The target is a Streptomyces protein of the nuclear transport factor 2 family, or possibly one domain of it. The binder is a helical miniprotein of 79 residues.

Target sequence: MAEKTVQERNKEVVREFVNTLLNDRNPEKASELMGNRYVQHVHGVPDGREAFLKDIHDHFLDAFPNARLEVKRLIAEDDLVVCQAHIVLNAADPNDRGLASFDMFRLEDGGIVEHWVAAQPIPDTDPVNSNTPF

Starting binder sequence: SDDDEERKRQGFEFLITFLLGQLGMSPETIPEGDPDEARAAEDFIRQARRADKVKEILRLFSEFRAKIRAARAERARRQ

Structure prediction before any mutation:
């Protein structure tokens, strides 16, 4: 039986991180999965671990108390993990179809140290193709 | 309550800023070099700030994104 690779361990960290932060709504516990440095590439979201976690708490978690995230796929190579996710901002509203996201994380020594995102709302009508974004 | 409404509006502004960022924009830095993109972004921001529900913002953004995508594709073809 092969030992878990760094890539497999990194995927586990990212899965735990996004669930702890958004579904469990526990930024303090999520911070234990982050490294001492944190580089953020999302416009309007601060750089640095403590500033990021405060911003997410104040501007996302407080604002969207019914937000939920479902991990669809995880892909890892080298020190990077890409997480494809479905993010619903109000799970109590059946008409809120949410966002399709790709979040990329870089890890050092098993801790998250860098983050990028591309995301888009999921349309409720007539896509050009007949597929979901997943 | 007033606190709940303020929290909602701060969250909506966060969402609007995040979505604009996906297209390389911010509420303060609408692209000045392409009038079609600037007009579409201004319309989106105005309408999204009036929205009562998240799903309205997401729908508005989807329409706006389609306009931006079309404008950028047209510009690339001309070059």
């Amino acid at each position: 039986m092969a030992e878990k690779t760094v890539q497999e361990r990194n995927k586990e960290v990212v899965r735990e991180f996004v669930n702890t932060l958004l579904n469990d709504r526990n930024p303090e516990k999520a911070s234990e999965l982050m490294g001492n440095r944190y580089v953020q590439h999302v416009h309007g979201v601060p750089d640095g671990r403590e500033a990021f976690l405060k911003d997410i708490h104040d501007h996302f978690l407080d604002a969207f108390p019914n937000a939920r995230l479902e991990v669809k796929r995880l892909i890892a190579e080298d020190d990077l993990v890409v997480c494809q996710a479905h993010i619903v901002l109000n799970a109590a509203d059946p008409n809120d179809r949410g966002l399709a996201s790709f979040d990329m994380f870089r890890l050092e020594d098993g801790g998250i140290v860098e983050h990028w995102v591309a995301a888009q709302p999921i349309p409720d009508t007539d896509p050009v193709n007949s597929n979901t974004p997943f | 309550s007033d606190d709940d409404e303020e929290r909602k509006r701060q969250g909506f502004e966060f969402l609007i800023t995040f979505l604009l960022g996906q297209l390389g924009m911010s509420p303060e830095t609408i692209p000045e070099g392409d009038p079609d993109e600037a007009r579409a972004a201004e319309d989106f921001i105005r309408q999204a700030r009036r929205a009562d529900k998240v799903k309205e913002i997401l729908r508005l953004f989807s329409e706006f994104r389609a306009k931006i995508r079309a404008a950028r594709a047209e510009r690339a073809r001309r070059q």

The site on the target takes in a helical stretch from D55 to A63, strand residues L99 and V117 to P121, and loop residues that include V42 to V45, F64, L89 and D93 to G98. All structures and changes in binding described here come from a computer model that evaluates predicted interfaces, and none is measured. Each variant is compared with the parent, the best design up to that point.

## Variant 1: F12L/K55L

Leucine replaces the binder's F12 in helix 1 and K55 in helix 4. The starting design has no reliable docked position, so neither residue has known partners. Computed binding goes down. The variant cannot be placed with confidence either, which leaves no contacts to explain the drop.

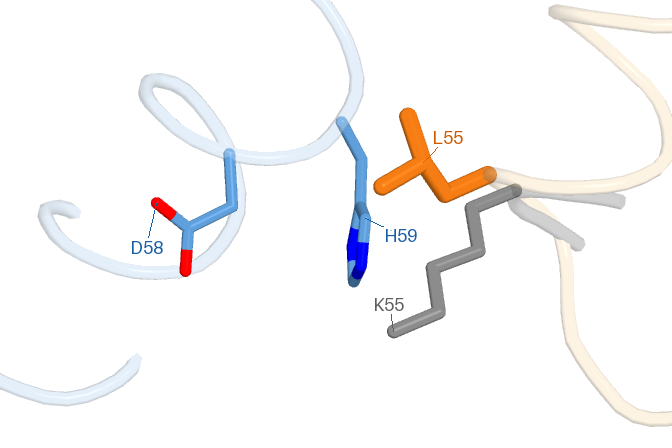
K55L near target D58 and H59, with the old binder laid onto the new pose; in the close-ups the old side chain is gray, the new one orange and the target's residues blue. These views use one predicted model apiece and draw its polar contacts as dashes; some don't hold up in repeat predictions, and the text doesn't count them.

## Variant 2: G21S/F61I

These swaps add a small polar side chain to helix 1 and trade a ring for a branched aliphatic group in helix 4, again at positions with no established contacts. Computed binding stays about level. The placement remains uncertain, and the starting design is still the parent.

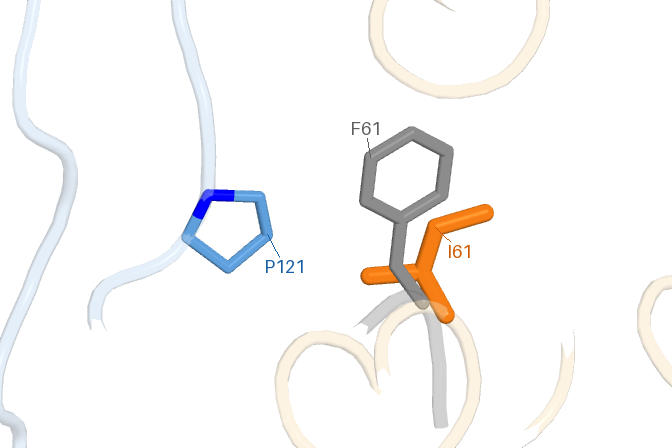
F61I beside target P121.

## Variant 3: V54P

The binder's V54, at the start of helix 4, has no assignable partner in the parent. With proline there, the design is expected to be a far stronger binder. It now has a defined pose, in which P54 rests against the target's F64 and L89. Proline fits well in a helix's first turn, where its missing amide hydrogen costs little, so it may steady the helix while offering a nonpolar ring to these hydrophobic residues. V54P is carried forward.

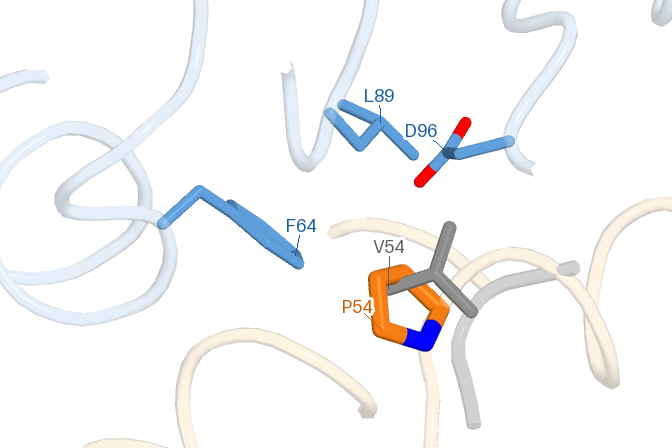
V54P with target F64, L89 and D96.

## Variant 4: G11D/L15F

In binder helix 1, G11 lightly brushes the target's H59, A63 and F64, while L15 sits against F64 and L89. Swapping them for aspartate and phenylalanine sends computed binding sharply down. The pose is no longer reliable. Both swaps add bulk where the chains approach closely, and the aspartate brings negative charge toward an acidic target helix, so either could be responsible.

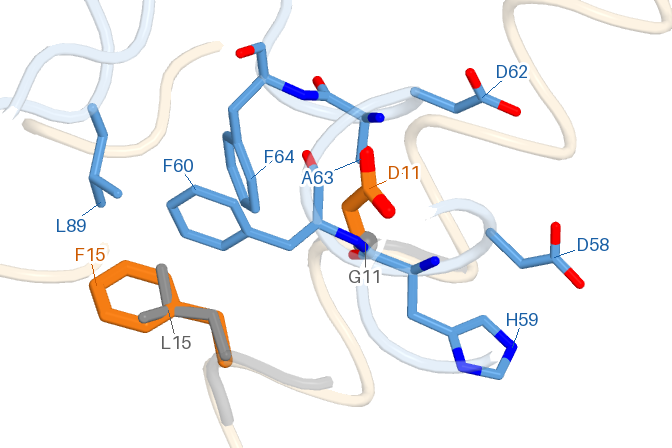
G11D/L15F, with the variant laid onto the earlier design's pose, among target H59, F60, D62, A63, F64 and L89.

## Variant 5: Q22L

The binder's Q22, in helix 1, hydrogen-bonds to the backbone of target A119. Leucine in its place is expected to make a weaker binder. L22 lies against A119 but cannot form the bond, and the binder's F18 loses its own contact with that residue. The target strand seems to favor a polar partner for its backbone over added nonpolar surface.

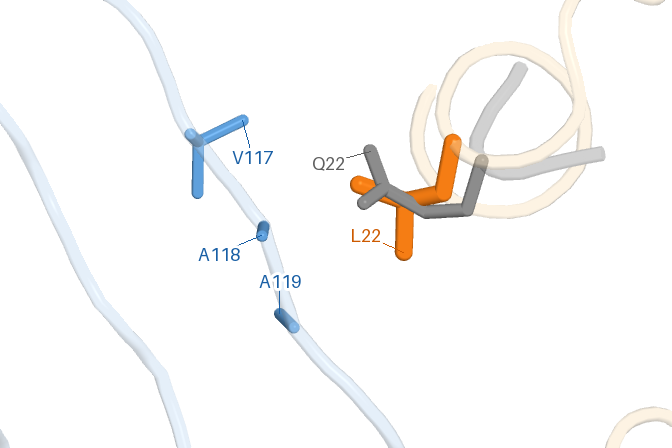
Q22L beside target V117, A118 and A119.

## Variant 6: Q22V

Here the same glutamine, with its bond to the target's A119 backbone, gives way to the shorter valine. Computed binding goes down steeply. V22 hardly reaches A119, and the binder's F14 comes away from target V45. Valine probably does worse than leucine because it gives up the hydrogen bond and supplies almost no packing in return.

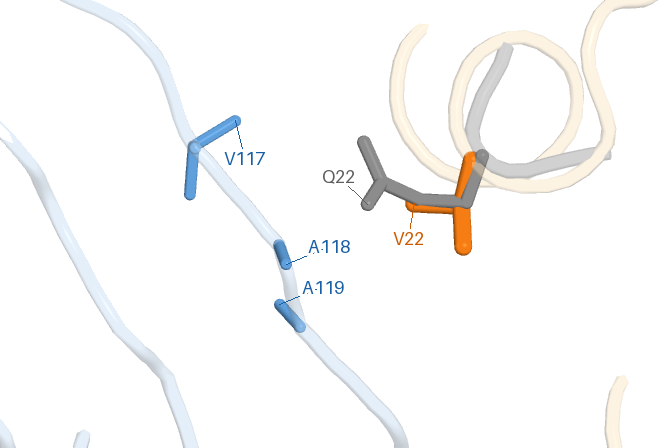
Q22V next to target V117, A118 and A119.

## Variant 7: L58I

In helix 4, the binder's L58 nestles among the target's L89, G98, L99 and P121. Its isomer isoleucine is expected to give a weaker binder. I58 keeps L99 and P121 but loses L89 and G98. Since size and hydrophobicity are essentially unchanged, shape is the likely cause: isoleucine branches closer to the backbone and appears to fill this space less well.

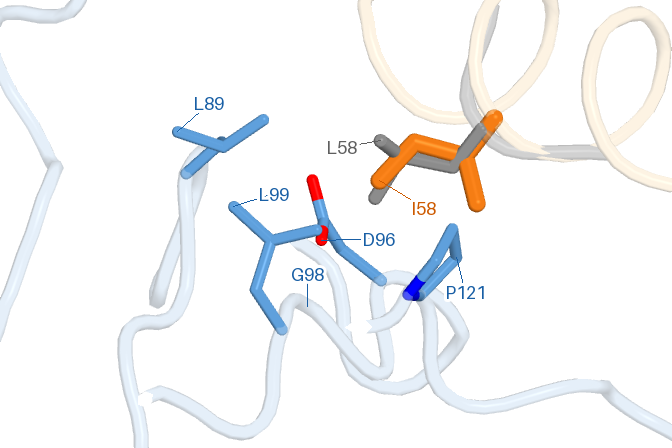
L58I among target L89, D96, G98, L99 and P121.

## Variant 8: L15I/F18Y

Both swaps fall in binder helix 1, where L15 meets the target's F64 and L89, and F18 lies on V42, V117 and A119. Computed binding goes down. I15 keeps the leucine's partners and adds target F60, whereas Y18 retains only V117. The binder's F14 also shifts from target V45 to D55. A hydroxyl may sit poorly on this nonpolar patch, although the isoleucine could share the blame.

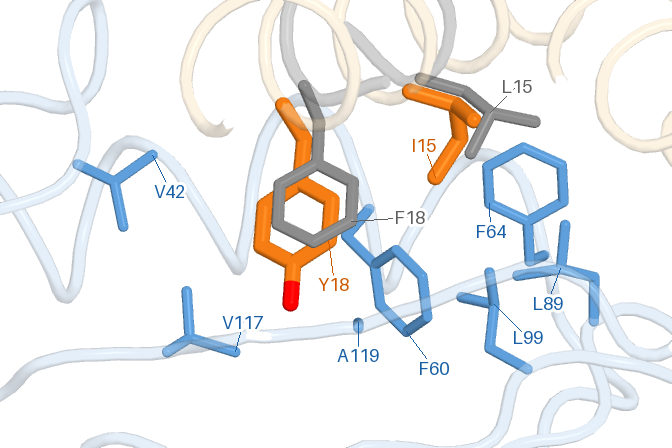
L15I/F18Y with target V42, F60, F64, L89, L99, V117 and A119.

## Variant 9: S26T/L58S

The binder's loop residue S26, which touches target H43, becomes threonine, and L58, set among target L89, G98, L99 and P121, becomes serine. The result is expected to be a much weaker binder. It has no dependable pose. A small polar serine would leave the leucine's hydrophobic space largely empty, a plausible cause, but the loop swap is not tested separately.

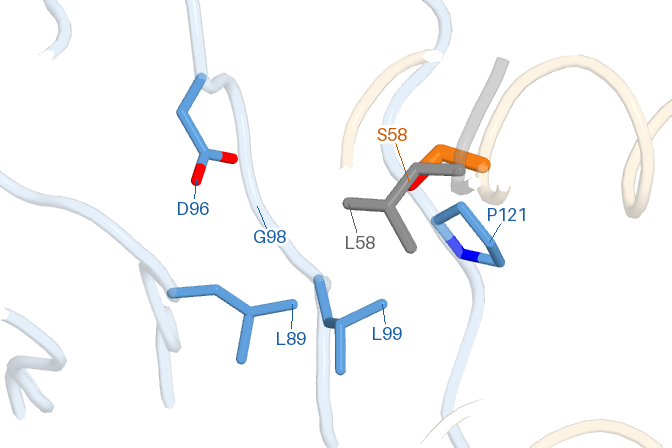
L58S with target L89, D96, G98, L99 and P121.

## Variant 10: R7K/Q10R

Early in binder helix 1, R7 leans on the target's D62, and Q10 only grazes D58 and H59. With lysine and arginine at these positions, computed binding goes up. K7 stays against D62, while R10 lies along H59 and forms a salt bridge with D62. Extra positive charge facing an acidic helix is a reasonable explanation, though the gain belongs to the pair. Both swaps join V54P in the parent.

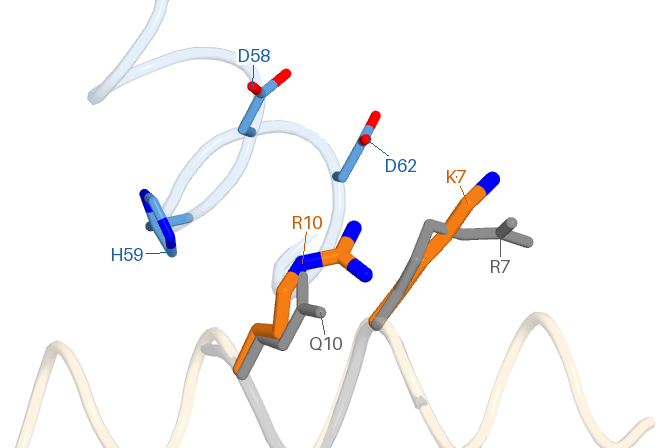
R7K/Q10R facing target D58, H59 and D62.

## Variant 11: K7F/F61Y

The binder's K7 contacts target D62, and its F61, in helix 4, rests on target P121. After these swaps, computed binding goes down by a wide margin. F7 makes only glancing contact with D62 and A63, while Y61 remains on P121. Removing a positive charge beside an aspartate may account for the loss, but a cost from the tyrosine's hydroxyl cannot be excluded.

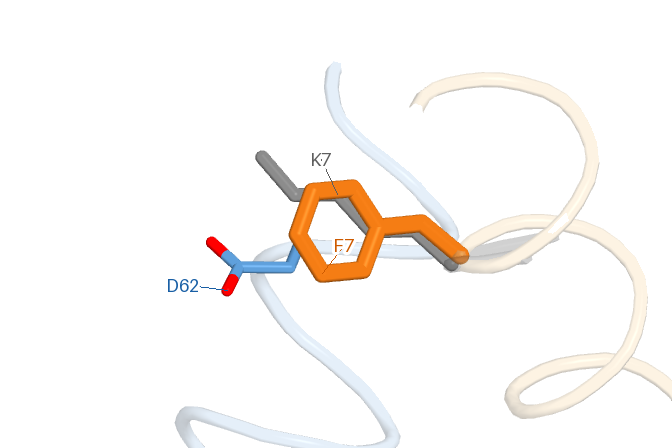
K7F beside target D62.

## Variant 12: K7R/F18Q

Binder position 7, against target D62, returns to arginine, and glutamine replaces the F18 ring that covers target V42, V117 and A119. This variant is expected to be a far weaker binder. R7 still meets D62, but Q18 merely skims the target loop from V42 to V45. Because earlier parents accommodate R7, losing the ring's hydrophobic packing is the likelier cause.

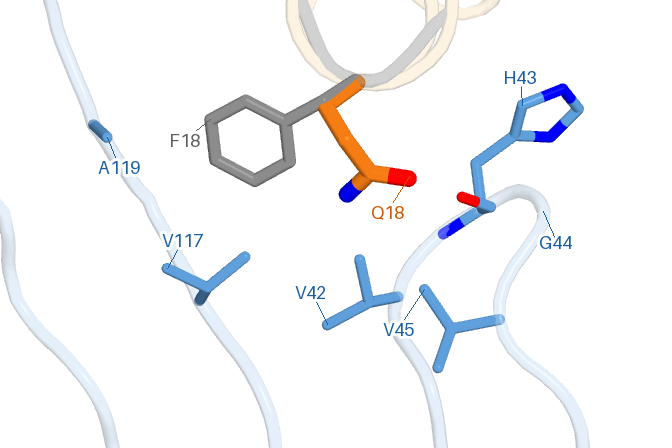
F18Q with target V42, H43, G44, V45, V117 and A119.

## Variant 13: K53E

This swap reverses the charge of the binder's K53, a loop residue just before helix 4 with no lasting target contact. Computed binding is essentially unchanged. E53 only brushes target N90, which suggests that the position is too peripheral for its charge to matter much. The parent keeps its lysine.

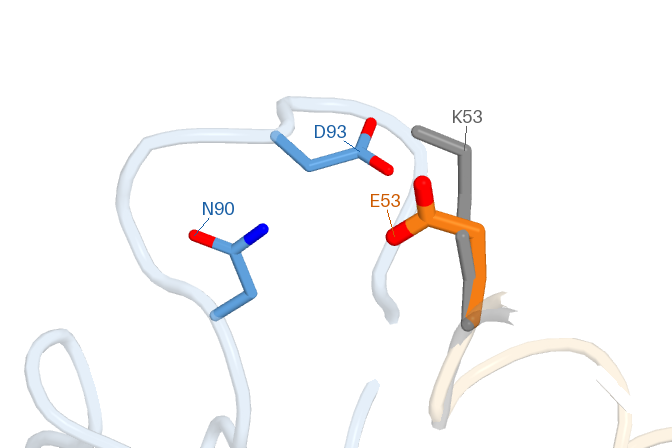
K53E near target N90 and D93.

## Variant 14: F14W/S62T

In helix 1, the binder's F14 sits against the target's V45, H59 and F60; in helix 4, its S62 just reaches target P121. Tryptophan and threonine together are expected to make a stronger binder. W14 preserves the ring's contacts and adds a hydrogen bond to target D55, while T62 remains marginal. An indole offers both a broad nonpolar face and an NH donor, so it probably drives the gain, though no variant isolates it. The parent takes on both swaps.

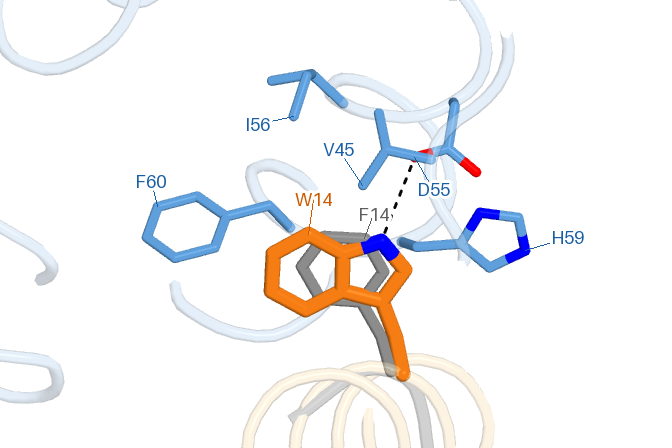
F14W among target V45, D55, I56, H59 and F60.

## Variant 15: D3T/K55S

The binder's D3, in helix 1, makes no persistent target contact. Its K55 lies along the target's D93, N95 and D96 and forms a salt bridge with D93. With threonine and serine in their places, computed binding holds about steady. T3 stays clear of the target, and S55 hydrogen-bonds to D93 while still touching N95 and D96. The binder's R10 also gains a bond to the backbone of target D58. These bonds may offset the lost salt bridge, and the parent is retained.

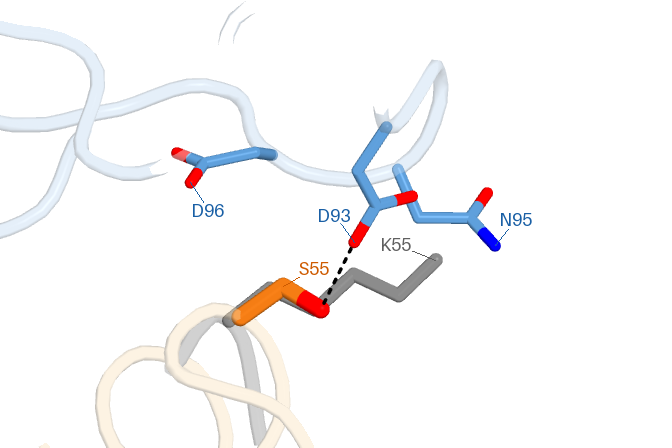
K55S with target D93, N95 and D96.

## Variant 16: K55S/L60A

Serine again replaces the binder lysine that pairs with target D93, now alongside alanine for L60, a helix 4 residue off the interface. The variant is expected to bind about as well as the parent. S55 repeats its hydrogen bond to D93, and A60 finds no steady partner. Elsewhere, binder Q22 gains contact with target A118, and binder R59 forms a salt bridge with target D124. A neutral polar group seems adequate at position 55, but neither swap is kept.

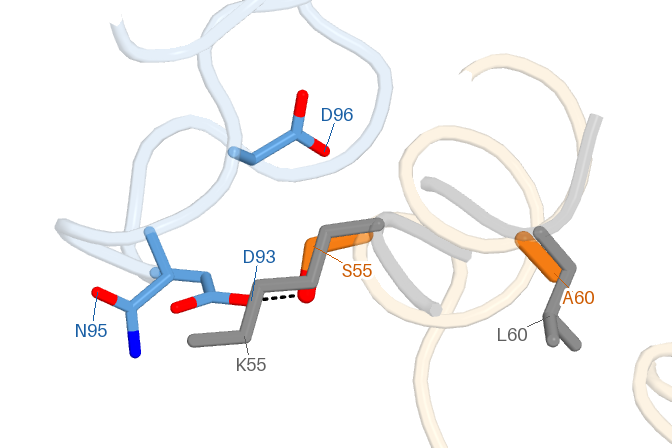
K55S/L60A, shown near target D93, N95 and D96.

## Variant 17: Q22I

Isoleucine takes the place of the binder's Q22, still hydrogen-bonded to the target's A119 backbone in this parent. Computed binding goes down. Like leucine, I22 settles against A119, and binder F18 loses its contact there. Every aliphatic residue tried at position 22 does worse than glutamine, which points to the backbone hydrogen bond as the feature that matters.

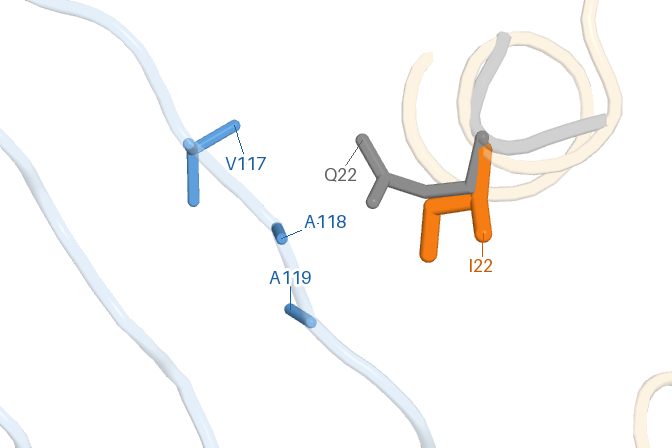
Q22I beside target V117, A118 and A119.

## Variant 18: Q47E/K53E

Glutamate replaces the binder's Q47, in helix 3 and without a regular target partner, and K53, which in this parent grazes target D93. Little changes in computed binding. E47 stays off the interface, while E53 puts its negative charge near that of D93. Any repulsion appears mild, perhaps because water screens it at the edge of the site. The parent stands.

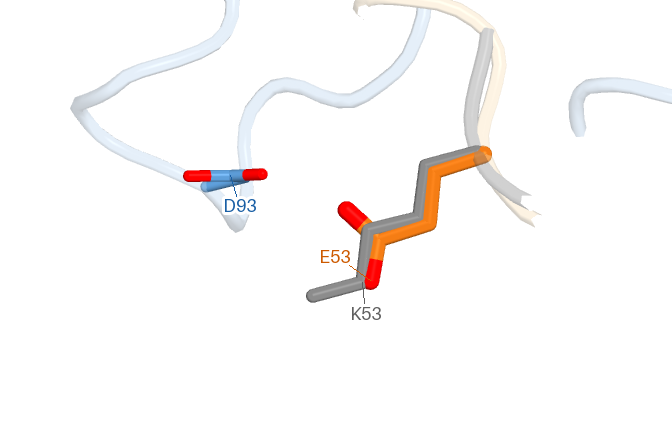
K53E near target D93.

## What the target asks of a binder

The best design overall is variant 14, which carries R7K, Q10R, F14W, V54P and S62T. Its interface is modelled with confidence, and it is expected to be a far stronger binder than the starting design.

Final binder sequence: SDDDEEKKRRGFEWLITFLLGQLGMSPETIPEGDPDEARAAEDFIRQARRADKPKEILRLFTEFRAKIRAARAERARRQ

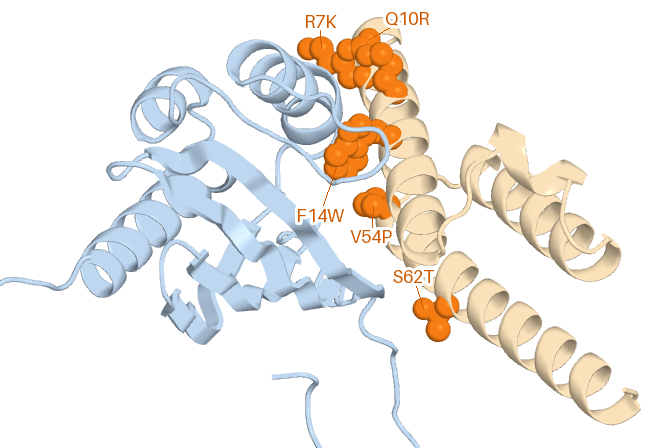
The whole final complex, with the target in pale blue, the binder in pale orange and the side chains that differ from the start as orange spheres.

The predictions favor a closely fitted hydrophobic core built from binder helices 1 and 4. Proline at position 54, the one swap that improves computed binding on its own, meets the target's F64 and L89 together with binder L15. Position 58 prefers leucine to fill the space by target L89, G98, L99 and P121, and position 18 suits an unsubstituted phenyl ring on target V42, V117 and A119. Binder F12 adds packing on target F64, and binder L19 and F61 on target P121.

Around this core, the model favors specific polar partners. Glutamine at binder position 22 bonds to the target's A119 backbone, tryptophan at 14 combines packing with a bond to target D55, and binder R65 bonds to target Q120. Basic residues at 7 and 10 suit the target's acidic helix, lying against D62 and H59 respectively, although the R10 salt bridge is not evident in the final model. Position 55 accepts lysine or serine opposite target D93, and positions 3, 47, 53 and 60 tolerate the swaps tried.

The predictions argue against aliphatic side chains at binder position 22 and isoleucine at 58. With less certainty, since the evidence comes from paired swaps, they also disfavor polar groups at 18 or 58, an aromatic ring in place of the charge at 7, and added bulk or negative charge where positions 11 and 15 approach the target.